Designing a nanobody against a peroxiredoxin

A cysteine, the kind of residue peroxiredoxins use to reduce peroxides, sits in a loop of our target, a thioredoxin-dependent peroxiredoxin. Nearby are other loops and a helical face.

Target sequence: MGKNELNEGDKAPLFKLDSYNTGTIDLTEFRGQKIVLIFSRYFGCPICLLDLSTLMKRKIEIEDKGAKILYITQSGEKVAKEYIQKENIDFPVIPSSKDELYKEYGLGLMTAGAFTKVRSKLKEAMKLGIEHGEFEGWEKQGPGQFVVDEQGRIIHALKGWLDIDSLLTVL

Starting nanobody: QVQLVESGGGLVQPGRSLRLSCAASGYSRKIFLMAWYRQAPGKQRELVASILDYSLTNYADSVKGRFTISRDNGKNTVYLQMNSLKPEDTAVYYCNVNVEDYWGQGTQVTVSS

Predicted starting complex, target first:
Amino acid sequence: MGKNELNEGDKAPLFKLDSYNTGTIDLTEFRGQKIVLIFSRYFGCPICLLDLSTLMKRKIEIEDKGAKILYITQSGEKVAKEYIQKENIDFPVIPSSKDELYKEYGLGLMTAGAFTKVRSKLKEAMKLGIEHGEFEGWEKQGPGQFVVDEQGRIIHALKGWLDIDSLLTVL
Amino acid sequence: QVQLVESGGGLVQPGRSLRLSCAASGYSRKIFLMAWYRQAPGKQRELVASILDYSLTNYADSVKGRFTISRDNGKNTVYLQMNSLKPEDTAVYYCNVNVEDYWGQGTQVTVSS
């Protein structure tokens, strides 16, 4: 029972789940590989879409460091596949209905810190013409990001919106 | 022609309650974030409370525990229940949708003995 205590140095919670676009993902098969885990809220969330746009533009910086990207969402198959096709997402998109994988990674209610950024990120998304899509999942679910090292240990954890620069510091 | 119409303000004694309402019309996008701001004479407009989607709320420290923001499902109406009012809460209150630069006339709240 260390879900609320998931910290740097801990073993990453393991999973074996079918992705929406690249087959089955088994985290145990990534030993020897750094993994970036991106936990979004749902595809219709305009801030998640802003962050996805940033991720798509900058994913090569992560991949050139030898890391793989895994993207976790609360969205169901129909909505997720529409966005995967529309946005040309080539990294695995993994469902976590009922937020069980979120809980295992210590992600729950959106943190106060993440909430303080909502107004500015929404303004930025709207300037880019990003539209609010369909709501899905637990609406209070906070986002997060993690880096798992070659031995399966967490070396970066952030309970908040996407911050690629911080990911790059450990890759 | 977005219109924001705030209502429910008034003159009340300290310790009393007021319920503010705001209706948004003419807004064509889905509303992700609704908020209440307030502005006292000679002060900058400050954020009081926000509601993300329908239930995730955040409050300024000065009103936490006393004020409650809410909205109806599927409606473009946001509410602010203000309990235990203090003279420091005296201000014109404004609602906001999606951090847009659209503002109504506001509703005056005056807390005075």

Every structure and binding effect here is a computed estimate, still awaiting experimental confirmation. Numbering runs sequentially along each chain, without an antibody scheme. All changes are to the nanobody, and each mutant is built on and compared with the running best, initially the starting design.

1. Forgive a basic question, but what does Y27I do to predicted affinity? It reduces it. In CDR1, Y27 only grazes the target's M126, and isoleucine makes no lasting contact. So little contact hardly explains the drop; perhaps the ring helps shape its own loop. Tyrosine stays.

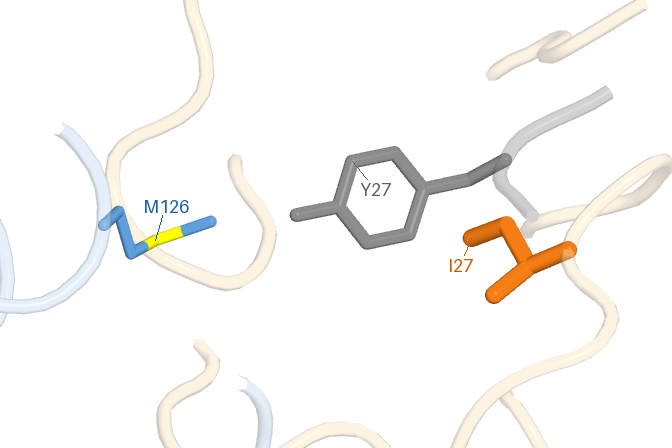
Y27I beside the target's M126, with the old side chain gray, the new one orange and target residues blue. The close-ups each come from a single predicted structure, whose polar contacts are dashed; the text goes by what most predictions agree on, which may be fewer bonds.

2. V99I: keep or toss? Toss, since predicted binding worsens. In CDR3, V99 rests against the target's helical R119, L122 and K123. Isoleucine loses K123, and the nanobody's L33 loses R119. The extra carbon may crowd a spot that valine already fills.

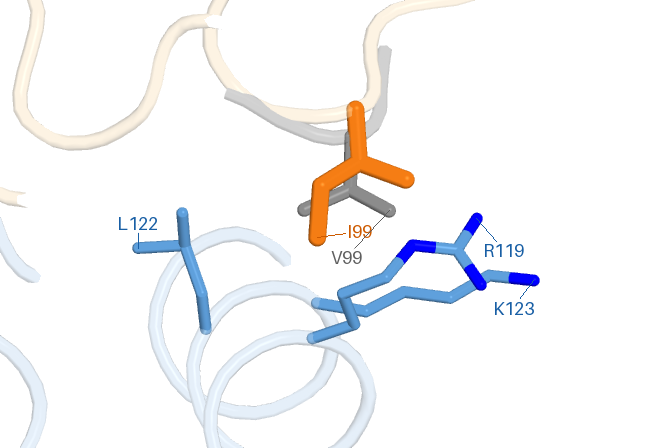
V99I with the target's R119, L122 and K123.

3. Is it true that D53S+S55T+T57Y leaves binding unaffected? No, predicted binding falls sharply, and the mutant cannot be placed reliably. In the unchanged CDR2, D53 forms a salt bridge with the target's R41 and hydrogen bonds with Y42 and H132, S55 hydrogen bonds to E139, and T57 brushes F115. Losing the acid is a plausible cause, but we cannot separate the three changes.

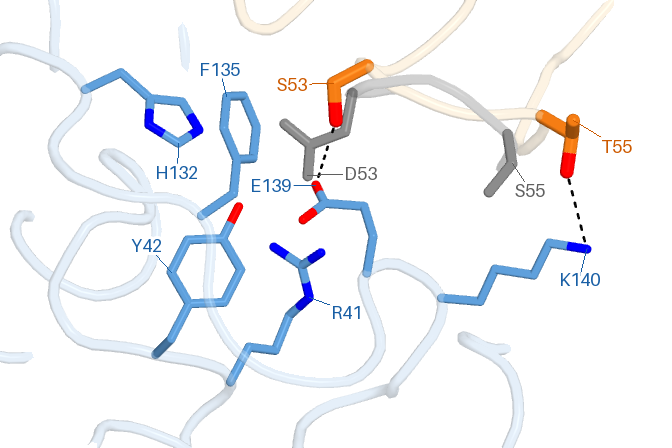
D53S and S55T near the target's R41, Y42, H132, F135, E139 and K140.

4. What does L33I do to affinity? It lowers it, by prediction. L33 in CDR1 lies against the target's V118, R119 and L122, whereas isoleucine scarcely reaches them. The atoms are the same, but branching nearer the backbone seems to pull bulk away from the helix.

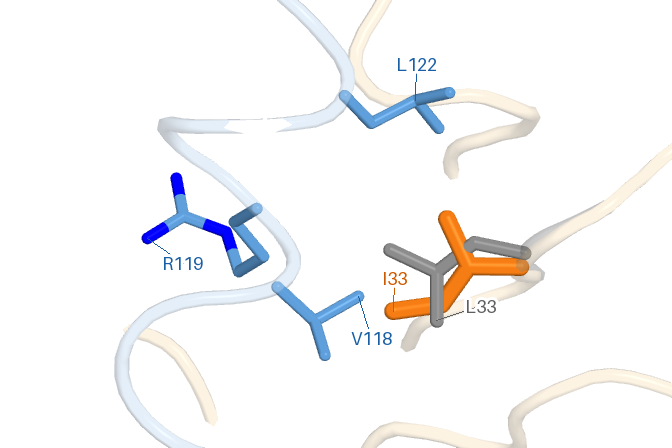
L33I opposite the target's V118, R119 and L122.

5. Do we keep L33Y or toss it? Keep it: predicted binding improves, and this becomes the running best. Tyrosine meets the same target residues as leucine, V118, R119 and L122, while the nanobody's K30 gives up its salt bridge to E134. The contacts alone do not explain the gain, though a broad ring may cover these side chains more fully.

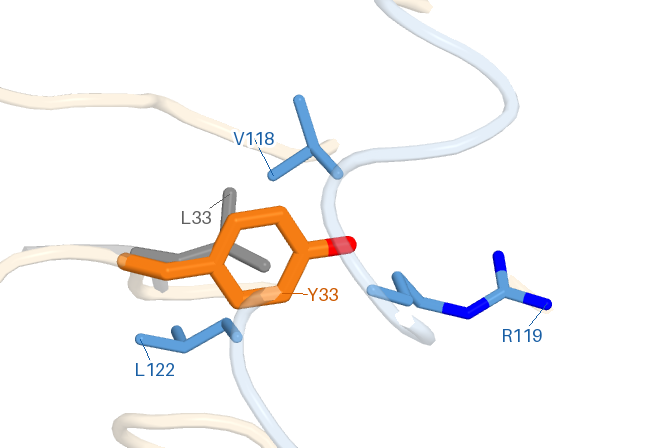
L33Y opposite the target's V118, R119 and L122.

6. Would S55H leave binding unaffected? Yes, essentially, as modelled. Like serine, histidine at this CDR2 position leans on the target's E139 and hydrogen bonds to it, partly through backbone, which may explain the tolerance. The salt bridge from the nanobody's K30 to E134 returns without evident benefit. We retain serine for now.

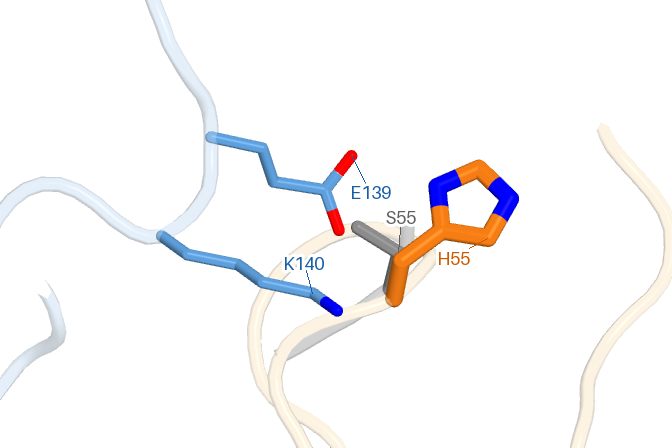
S55H beside the target's E139 and K140.

7. And what does N58D do to affinity? It leaves the prediction about where it was. Both similarly shaped side chains lie against the target's F115 from CDR2, so shape may count for more than charge. Elsewhere, the nanobody's Y54 gains contact with E139 and its D53 loses the hydrogen bond to H132. The running best stands.

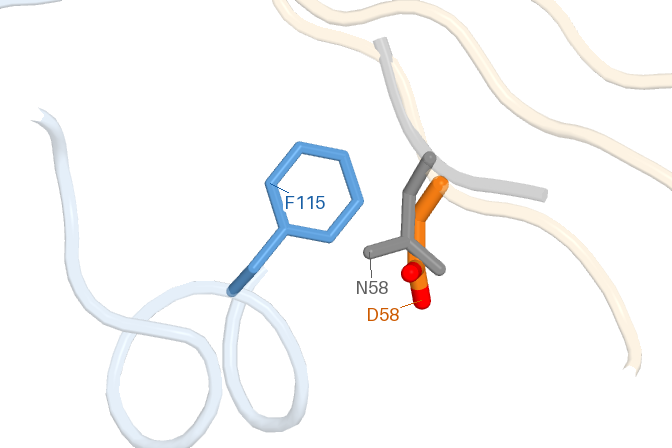
N58D against the target's F115.

8. F32L: worth keeping? No, computed binding weakens. F32 in CDR1 touches the target's cysteine, C45, along with P46, I47, L122 and H132. Leucine retains all but C45. The nanobody's D53 also loses its bond to H132, while its V99 gains K123. A flat ring probably fills this largely nonpolar patch better.

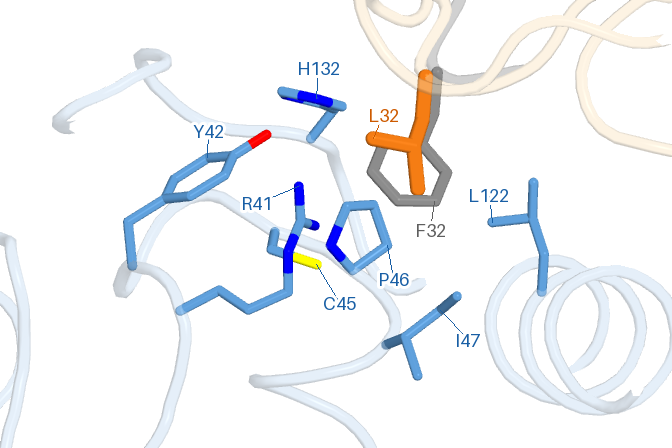
F32L among the target's C45, P46, I47, L122 and H132.

9. Is binding indifferent to D53E+S55H+N58D? No, it is predicted to rise, and all three enter the running best. E53 keeps the salt bridge to the target's R41 and the hydrogen bond to Y42, and now packs against Y42, though the H132 bond goes. H55 holds E139 through backbone and packing, D58 stays on F115, and the nanobody's Y54 and L56 add contacts with E139. Since S55H and N58D were each about neutral, glutamate's longer reach is a tempting explanation, but D53E is never tested alone.

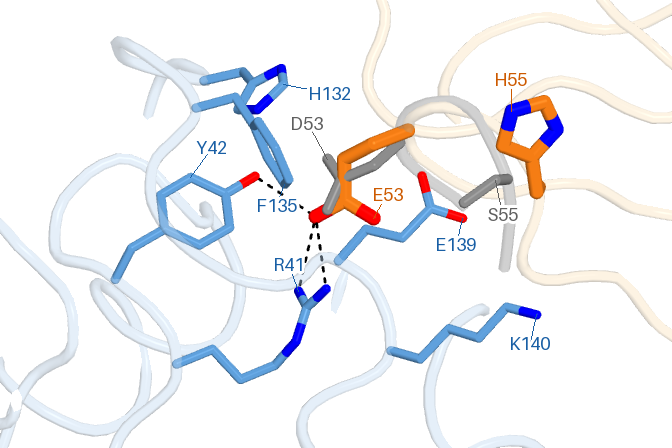
D53E and S55H near the target's R41, Y42, H132, F135 and E139.

10. What happens to affinity with Y27G+N98H+V99A? The prediction drops steeply, so we discard all three. G27 loses tyrosine's light touch on the target's M126, H98 in CDR3 meets M126 as asparagine did, and A99 trades L122 for K123 while keeping R119. The nanobody's E100 also leaves M126. Replacing Y27 or V99 has hurt before, so either may contribute.

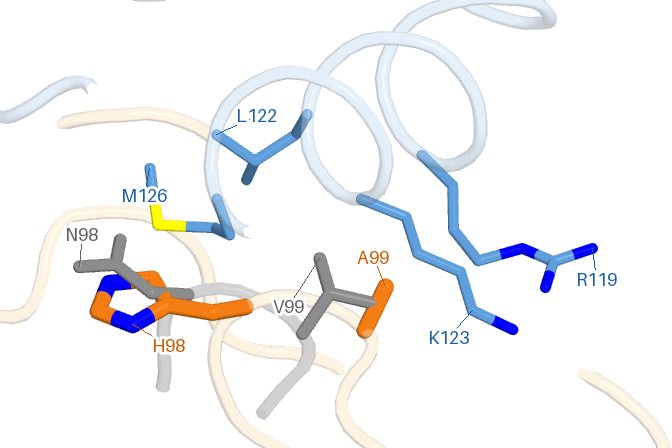
V99A and N98H along the target's R119, L122, K123 and M126.

11. I31E+N98G: keep or toss? Keep, for predicted binding strengthens, giving a new running best. Position 31 in CDR1 stays peripheral, grazing the target's M126 instead of H132. G98 gives up asparagine's packing on M126 and only skims R119. Meanwhile the nanobody's F32 leaves C45 and P46 and gains F135, and its E53 bonds to H132 again. The benefit may come from the loops resettling, though neither change can claim it alone.

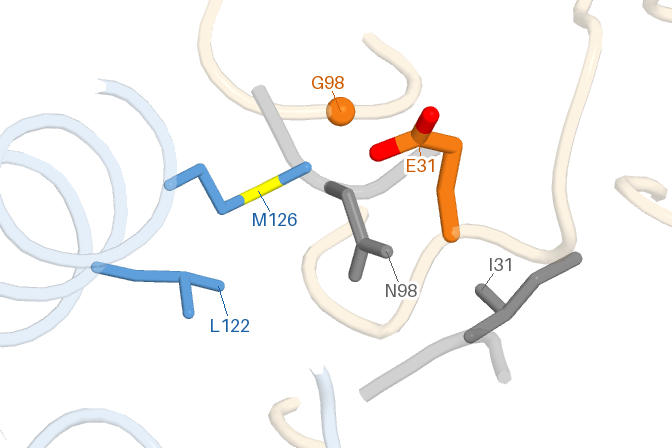
N98G and I31E near the target's L122 and M126.

12. Is it true that G98E makes no difference? No, predicted binding drops a long way, and glycine stays. Glycine skims the target's R119, and glutamate merely brushes M126. The nanobody's F32 shifts back toward P46 and L122, and both it and Y54 lose F135. Glycine's small size or backbone freedom may permit an arrangement that glutamate disturbs.

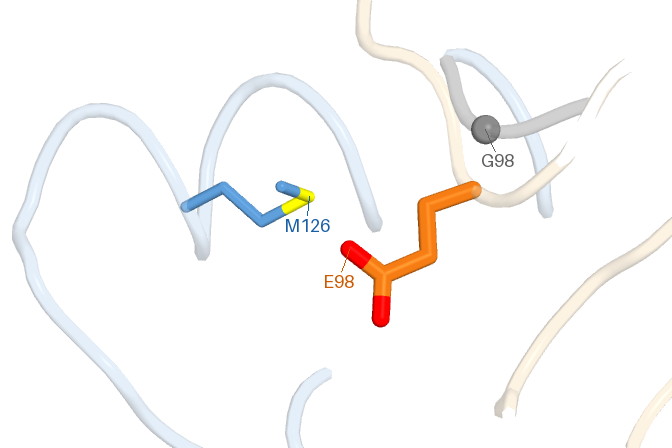
G98E near the target's M126.

13. What does Y33L, restoring the original residue, do to affinity? It cuts the predicted affinity heavily, so tyrosine remains. Leucine touches the target's V118 and R119, as tyrosine does, and even adds L122, but the nanobody's F32 and E53 both lose F135. Touching more residues need not mean fitting better, and the ring may help position its neighbors.

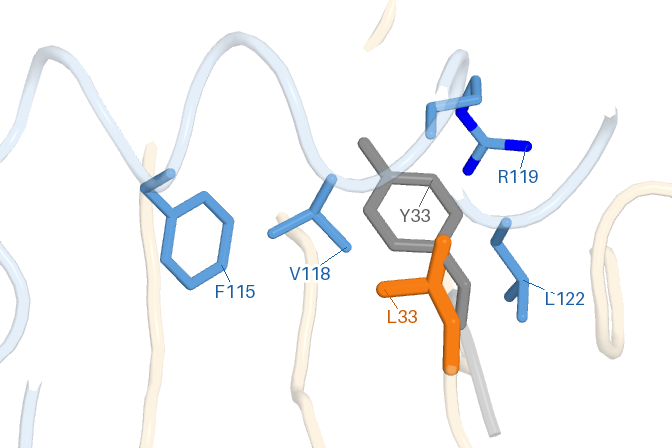
Y33L with the target's F115, V118, R119 and L122.

14. Should we keep L52E+T57P+V99L? No, the prediction is far worse, with no trustworthy placement on the target. In the running best, L52 in CDR2 covers the target's F115 and V118, T57 brushes F115, and V99 nestles against R119, L122 and K123, with a backbone hydrogen bond to R119. Charge on a greasy patch, a proline constraining the backbone or crowding at 99 could each be responsible.

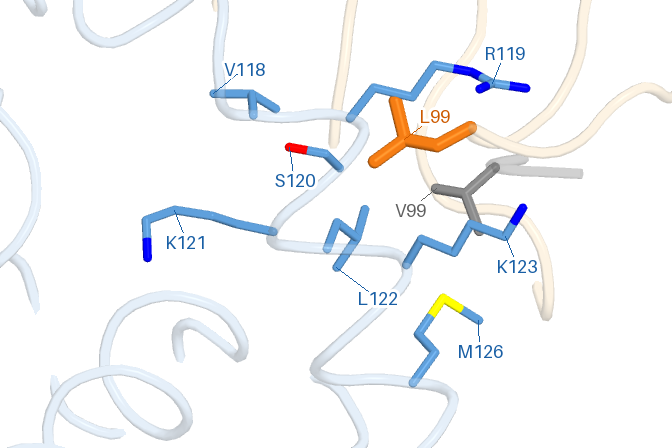
V99L laid onto the earlier design's pose, near the target's V118, R119, L122, K123 and M126.

15. Would Y33H+L56I+G98K leave binding as it is? No, predicted binding falls greatly, and the pose is too uncertain to read. Beforehand, Y33 lies on the target's V118 and R119, L56 in CDR2 meets M110, F115 and K140, and G98 skims R119. A smaller ring, altered branching or a lysine repelled by R119 might each do harm. None is tested alone, and none is kept.

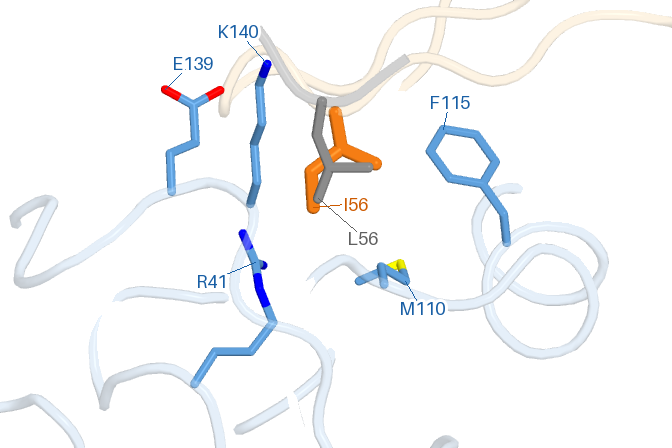
L56I laid onto the earlier design's pose, near the target's M110, F115, E139 and K140.

The best design overall is mutant 11, carrying I31E+L33Y+D53E+S55H+N58D+N98G. It is predicted to bind far better than the start, with a confidently modelled interface.

Final nanobody: QVQLVESGGGLVQPGRSLRLSCAASGYSRKEFYMAWYRQAPGKQRELVASILEYHLTDYADSVKGRFTISRDNGKNTVYLQMNSLKPEDTAVYYCNVGVEDYWGQGTQVTVSS

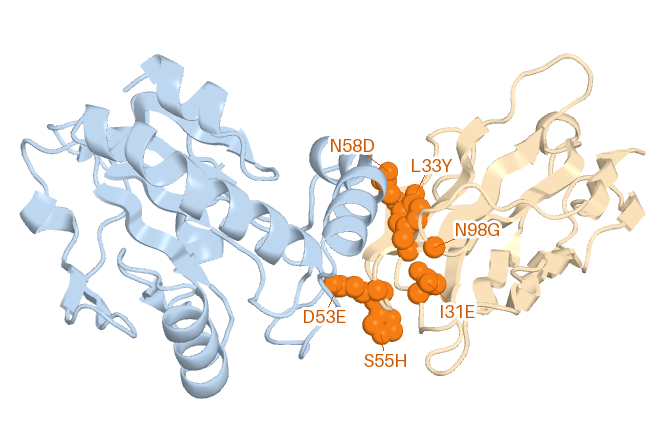
The final complex, with the target pale blue, the nanobody pale orange and side chains differing from the start as orange spheres.

So what does this target want? Along its helical face, the predictions favor tyrosine at nanobody position 33 over V118 and R119, a compact valine at 99, and glycine at 98 in the company of E31. The final CDR3 also answers the helix's positive charge, with salt bridges from D101 to the target's R119 and from E100 to K123. The nanobody's L52 and L56 give F115 nonpolar cover, although neither is varied alone.

At the target's loops, the predictions favor phenylalanine at nanobody position 32, against H132 and F135, and an acid at 53 facing R41 and Y42, even with the like-charged E139 close by. Backbone hydrogen bonds from positions 54 and 55 hold E139, while contact with C45 appears dispensable. Position 55 accepts serine or histidine, and 58 asparagine or aspartate.

The predictions argue against aliphatic replacements for the nanobody's rings at 27, 32 and 33, against enlarging V99, and against glutamate at 98. More tentatively, since these changes come only in combinations, they discourage removing the acid at 53 or putting a charge at 52.